# Mutating a minibinder against a Burkholderiales DUF995 protein

Target, a DUF995 domain-containing protein from Burkholderiales: MKKLIATGLLAGAAFGALAQTAAPAQNFPDGAVAPTAADIRGRLAGKIFTVKLADGGNWRWEYRDDGYFFFNSGGFKDSGKWRTEDGRLCHNGRKVGDSCNSVMEHSNTLHMKRDSGEIVKFEPQ

Starting minibinder, 64 residues: MSLSLEERKAIALRIAREYYGYPADSGFADEILENGEASAEFYFEDEPEKLEYVLDVLRRELGQ

Here is the predicted structure of the unmutated complex.
């Protein structure tokens, strides 16, 4: 069965580094504020977001009120449970497993730091 | 007369293996039980005949 490519390669992309570049860590924008767990949940629950990557890729995230998420990178799909902590967004994907990322609010937009150090933005649909 | 939770989980595990193509995984079984329609619509959006069939299986076997 061919789970290996999707699991191994895209696990880093969804919740970490896909194209293992040692790029310098980016900083969150000046004036960014760390949201509480409740703030993050209130922003995401029941909504769909697009995330544009520096390499030109696009991610689609759907977050449901019942604690499930659905993730599509165009070539890879995963789903599972999501949860929030103060300043962190965590996913337990069926294919990817557990991953947590630092997040901050700036200009009414949630920003997330990938494991690669890239900062990405959740753009509402 | 009605299916127990354990019986519903066994059905969900079979659906995961047969239609989603992944080994038995209780997390996928829980997703099918708790969000089976949404999960099927998400994973099979580009395969409408398979989607319709899986939704029918979910309805008939799990009452969704």
């Amino acid at each position: 069965m061919k789970k290996l490519i999707a699991t191994g390669l895209l696990a880093g992309a969804a919740f970490g580094a896909l194209a293992q570049t040692a790029a310098p860590a980016q900083n969150f924008p000046d004036g960014a504020v760390a949201p509480t767990a409740a703030d993050i949940r209130g922003r995401l629950a029941g909504k769909i977001f697009t995330v544009k990557l520096a390499d030109g890729g696009n991610w689609r995230w759907e977050y449901r009120d019942d604690g499930y998420f659905f993730f599509n990178s165009g070539g890879f799909k995963d789903s599972g449970k999501w949860r929030t902590e103060d300043g962190r967004l965590c996913h337990n994907g069926r294919k990817v497993g557990d991953s947590c990322n630092s997040v901050m609010e700036h200009s009414n937009t949630l920003h997330m730091k990938r494991d690669s150090g890239e900062i990405v933005k959740f753009e509402p649909q | 007369m009605s299916l127990s939770l354990e019986e519903r989980k066994a059905i969900a595990l079979r659906i995961a293996r047969e239609y989603y193509g992944y080994p038995a995984d209780s997390g996928f079984a829980d997703e099918i039980l708790e969000n089976g329609e949404a999960s099927a619509e998400f994973y099979f959006e580009d395969e409408p005949e398979k989607l319709e069939y899986v939704l029918d299986v979910l309805r008939r076997e799990l009452g969704q």

The site lies mostly on the target's strands, where aromatic Y68, F70 and F71 sit among polar and charged residues such as E62, R64, K77 and S79. Target loops add D66, R94 and K95. All structures and binding outcomes here are computed, not measured. Each variant is made from and compared with the reference, the best design so far, and all mutations are in the binder.

1. What do D30S and E34I, both in helix 2, do? Predicted binding is greatly reduced. Binder E34 hydrogen-bonds to and rests against target Y68, which binder D30 only grazes. Isoleucine cannot make that bond, but the variant has no reliable pose to show which mutation matters.

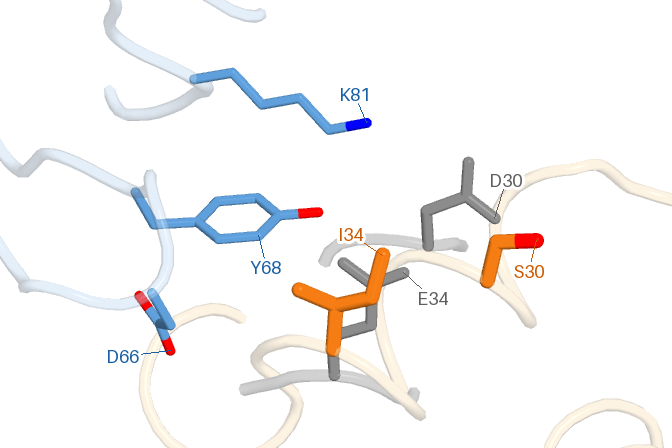
D30S and E34I, with old side chains in gray, new ones in orange and target D66, Y68 and K81 in blue. In every panel, a dashed line is a polar contact in that particular model; the text goes by what most predictions agree on, which may be fewer bonds.

2. How do E34L and N35L fare? The modelled interface deteriorates. Both leucines lie against the target, but E34's hydrogen bond to target Y68 is gone, as are those from loop residue N35 to target R64 and D66. Nonpolar contact seems a poor substitute at this polar patch.

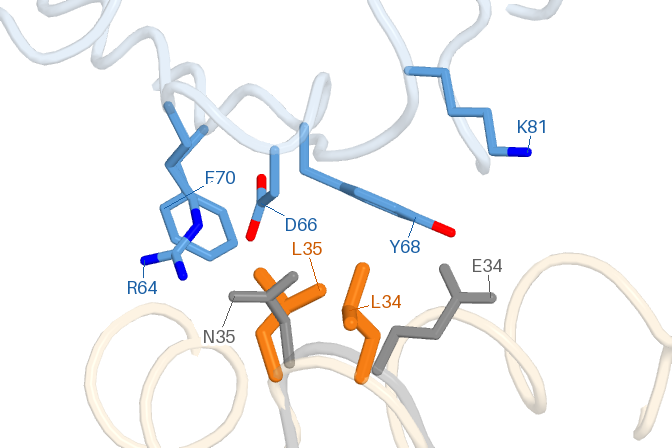
E34L and N35L beside target R64, D66 and Y68.

3. What about E31L in helix 2 with S39F in helix 3? This variant is predicted to bind far worse and cannot be placed with confidence. Leucine cannot keep E31's hydrogen bond to target S79, and phenylalanine adds bulk where S39 just brushes target F70. Either could be responsible.

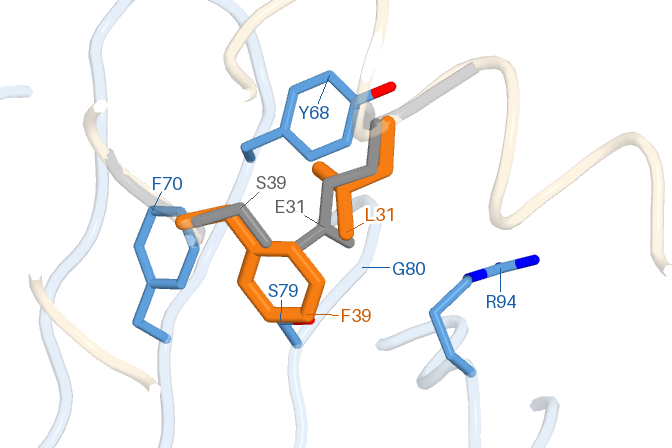
E31L and S39F overlaid on the earlier pose, near target Y68, F70 and S79.

4. What follows from Y22F and F42T? The modelled interface deteriorates sharply, leaving the pose uncertain. Loop residue Y22 hydrogen-bonds to target K95, while F42 in helix 3 lies against target F70, F71, N72 and K77. Threonine is probably too small to cover that surface, though its effect is not isolated.

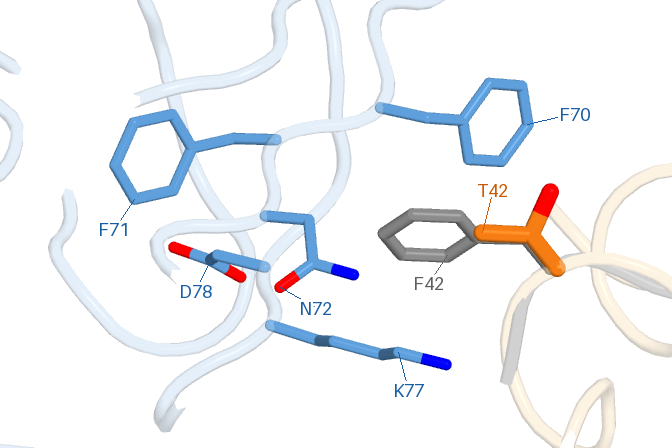
F42T overlaid on the earlier pose, near target F70, F71, N72 and K77.

5. How does P23L with E31R compare? Predicted binding is much reduced, and no dependable pose emerges. Loop residue P23 has no stable target contact, but proline may shape the backbone. Arginine reverses the charge of E31 beside target Y68 and S79, possibly repelling nearby target R94.

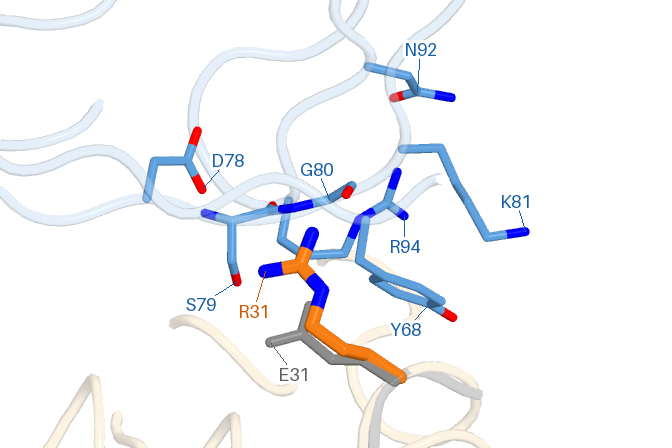
E31R overlaid on the earlier pose, near target Y68, S79 and R94.

6. What happens with E31S and Y43E? The variant is predicted to bind far worse, and its placement is unclear. Y43 in helix 3 rests along target K77, D78 and S79, and both original residues hydrogen-bond to S79. The pair may undo that anchor from two directions.

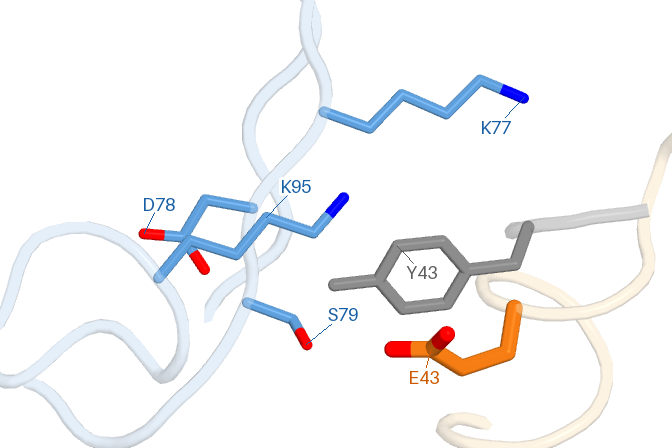
Y43E beside target K77, D78, S79 and K95.

7. And E31A with F42R? The modelled interface deteriorates severely, with no trustworthy pose. Alanine removes the carboxylate that bonds to target S79, and arginine replaces a ring with a positive charge near target K77. Both are plausible causes.

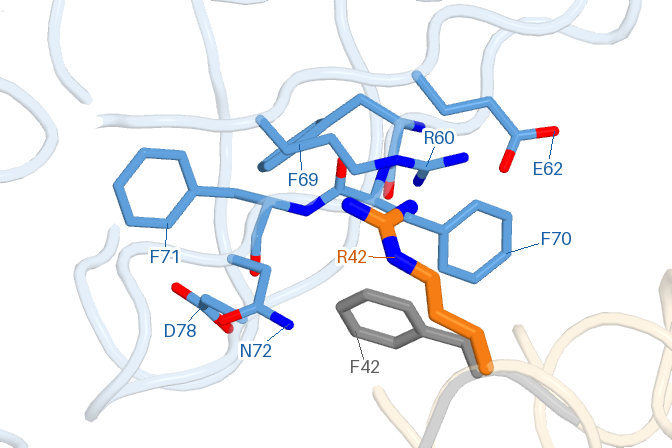
F42R overlaid on the earlier pose, near target F70, F71 and N72.

8. What do G27E, in a loop, and A38Y, in helix 3, do? Predicted binding is improved, and this variant becomes the reference. G27 only grazes target R94, whereas E27 forms a salt bridge with it. Y38 keeps alanine's contact with target F70 and reaches target E62 with a hydrogen bond. Together these gains apparently outweigh binder Y22's lost hydrogen bond to target K95.

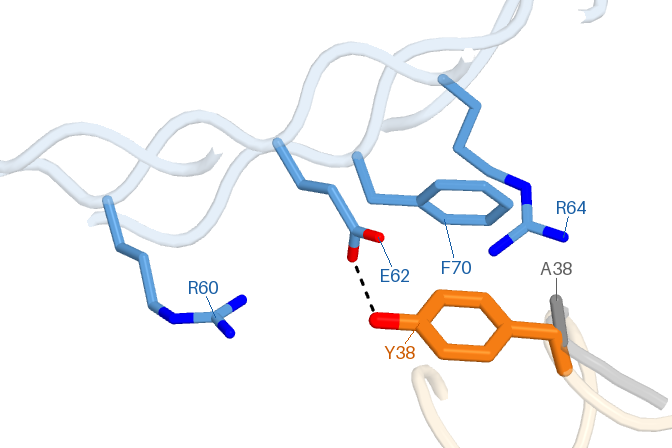
A38Y beside target E62, R64 and F70.

9. How do E27Y and F42E fare? Predicted binding is greatly reduced, and the pose is unresolved. Tyrosine cannot keep the salt bridge to target R94. Glutamate at 42 might attract target K77, but probably suits the aromatic patch at target F70 poorly.

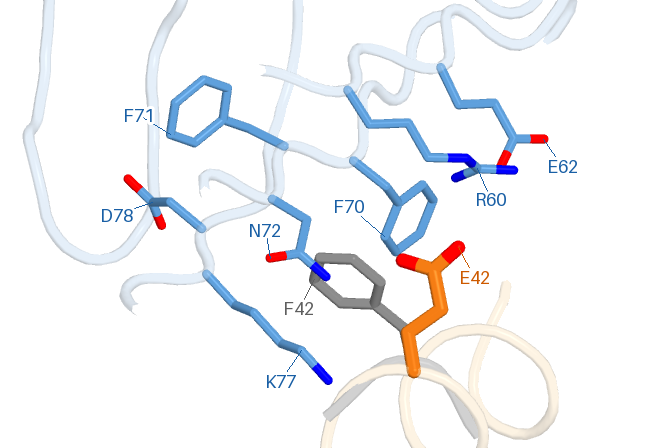
F42E overlaid on the earlier pose, near target F70, F71 and K77.

10. What about N35H with G36M, where helix 3 begins? The variant is predicted to bind far worse and has no reliable placement. Histidine may not reproduce N35's hydrogen bonds to target R64 and D66. G36 makes no lasting target contact, but the turn into the helix may need glycine's flexibility.

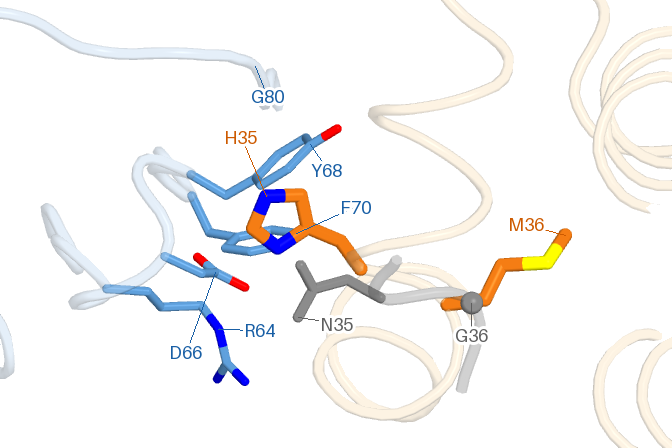
N35H and G36M overlaid on the earlier pose, near target R64, D66 and Y68.

11. What comes of F42T with E45N? The modelled interface deteriorates greatly, and the pose is in doubt. In the reference, target K77 lies against binder F42 and forms a salt bridge with loop residue E45. Removing both ring and charge probably loosens the hold on that lysine.

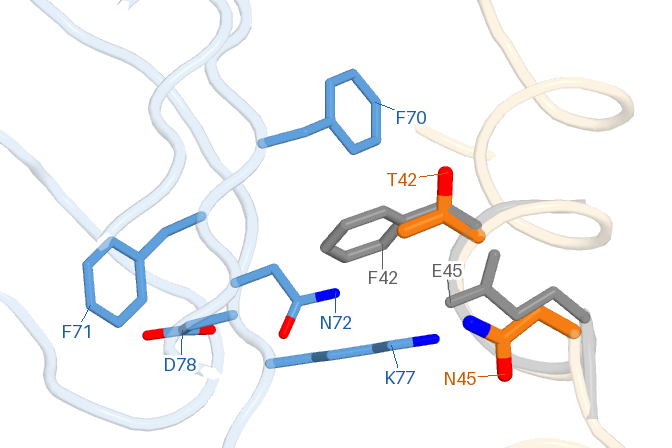
F42T and E45N overlaid on the earlier pose, near target F70, F71 and K77.

12. How does D25Y with E34L compare? Predicted binding is reduced. Loop residue D25 skims target R94, while Y25 finds no steady partner. L34 again touches target D66 and Y68 without glutamate's hydrogen bond. Binder E27 also loses its salt bridge to target R94, so several polar losses may contribute.

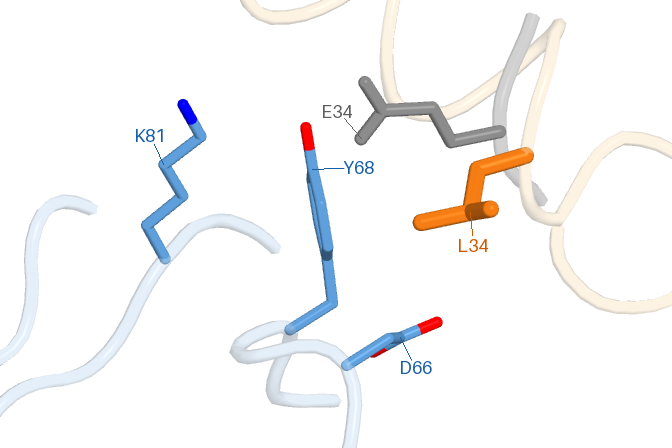
E34L beside target D66, Y68 and K81.

13. What happens with F28H, in a loop, and S39T? The modelled interface improves, and both mutations join the reference. H28 keeps phenylalanine's contact with target R94 and adds a hydrogen bond, while T39, a methyl group larger than serine, settles against target F70. Binder Y20 and P23 now engage target K95, and binder D30 hydrogen-bonds to target Y68, although E27's salt bridge is lost. Either mutation, or both, could drive the gain.

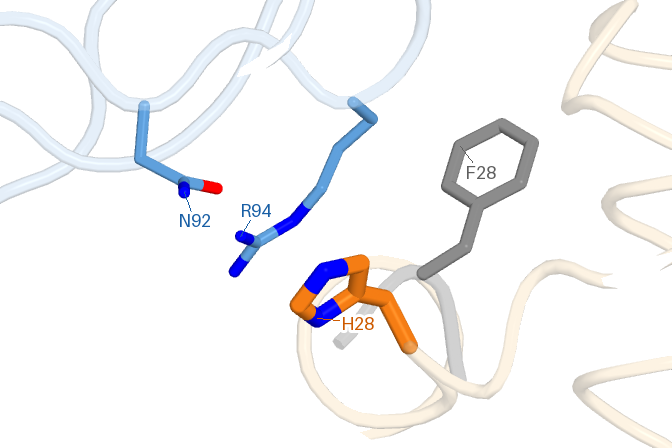
F28H beside target N92 and R94.

14. What do N35H and G36M do in this new reference? Predicted binding is again greatly reduced, without a dependable pose. Here N35 touches target Y68 as well as bonding to target R64 and D66. The repeat suggests a local requirement for asparagine, glycine or both.

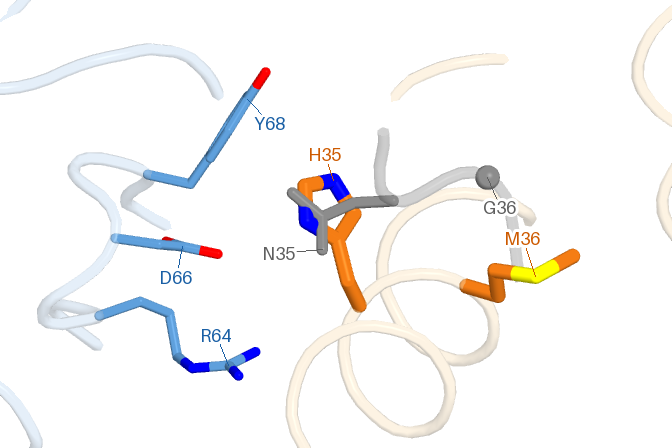
N35H and G36M beside target R64, D66 and Y68.

15. How do Y22F and E45R fare? The variant is predicted to bind far worse. F22 rests against target R94 as tyrosine does, but R45 loses the salt bridge to target K77. Binder Y20 and P23 also release target K95, although binder D30 gains a salt bridge to target K81. The charge reversal is a likely cause, but is not tested alone.

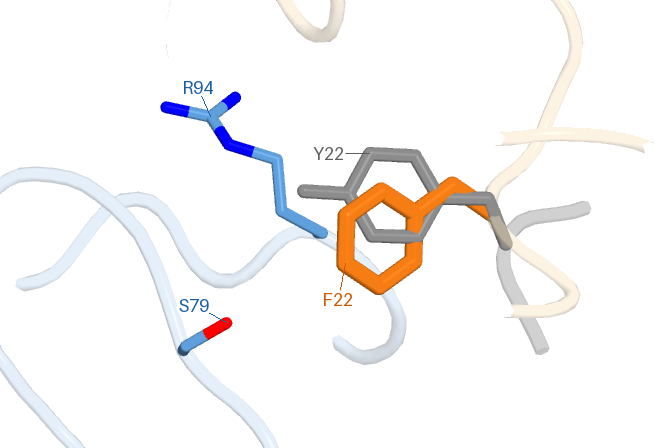
Y22F beside target S79 and R94.

16. What follows from E31N and E34R? The modelled interface deteriorates sharply. Both new residues still touch target Y68, but position 31 loses its hydrogen bond to target S79 and its salt bridge to target R94, and position 34 its hydrogen bond to Y68. Binder D30's salt bridge to R94 also goes, suggesting that helix 2 needs its acidic face.

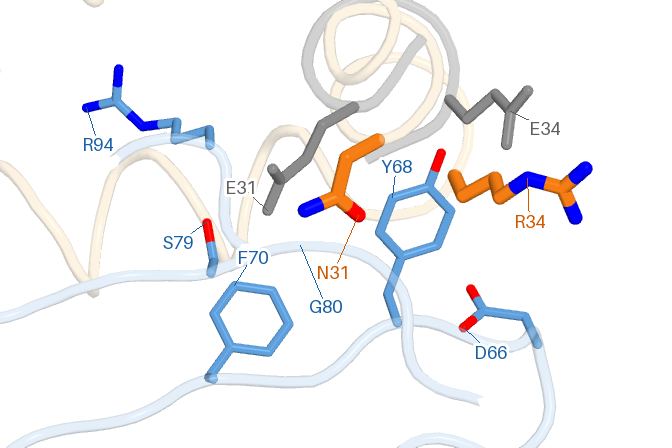
E31N and E34R beside target D66, Y68, S79 and R94.

17. What about H28F with F42H? Predicted binding is reduced. H42 keeps the contacts with target F70, F71 and K77 and adds hydrogen bonds to the backbone of target F71 and D78. However, F28 gives up the hydrogen bond to target R94, and binder Y20, Y22 and P23 lose contacts with that target loop. The setback is milder than in the other F42 variants, perhaps because histidine retains a ring.

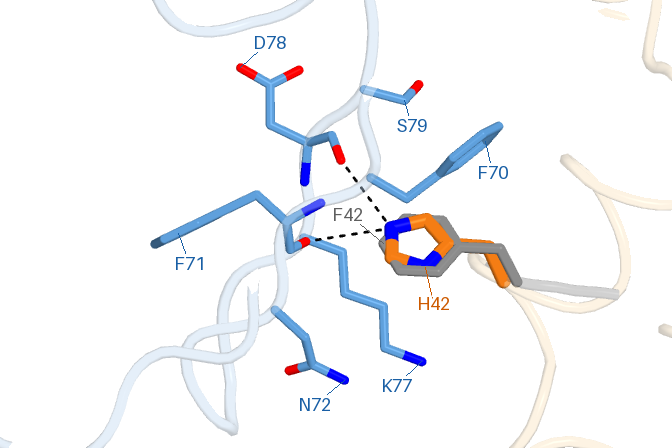
F42H beside target F70, F71, K77 and D78.

The best design is variant 13, which carries G27E, F28H, A38Y and S39T. Its interface is modelled with confidence, and it is predicted to bind far better than the start.

Final sequence: MSLSLEERKAIALRIAREYYGYPADSEHADEILENGEYTAEFYFEDEPEKLEYVLDVLRRELGQ

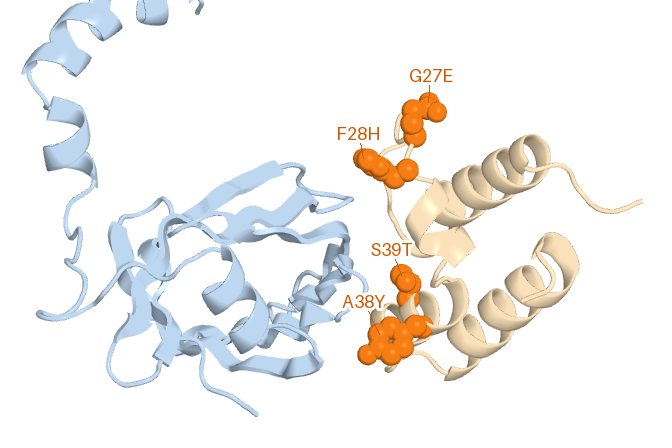
The final complex, with the target in pale blue, the binder in pale orange and side chains that differ from the start as orange spheres.

The predictions favor a binder that lays aromatic side chains across the target's strands: Y38 at target E62, R64 and F70, F42 at target F70, F71 and K77, and Y43 along target K77 to S79, with compact T39 also meeting F70. They favor polar partners around these rings: acidic D30, E31 and E34 facing target Y68, S79 and R94, N35 bonding to target R64 and D66, H28 bonding to target R94, and E45 pairing with target K77. E27 is carried along but makes no steady contact in the final model.

The predictions disfavor variants that remove the rings at binder positions 42 or 43, neutralize or reverse the acids at 31, 34 or 45, or enlarge N35 and G36. Since every variant changes two residues, these preferences are inferred from pairs. Both favorable pairs keep the existing contacts at the mutated positions while adding polar bonds to them.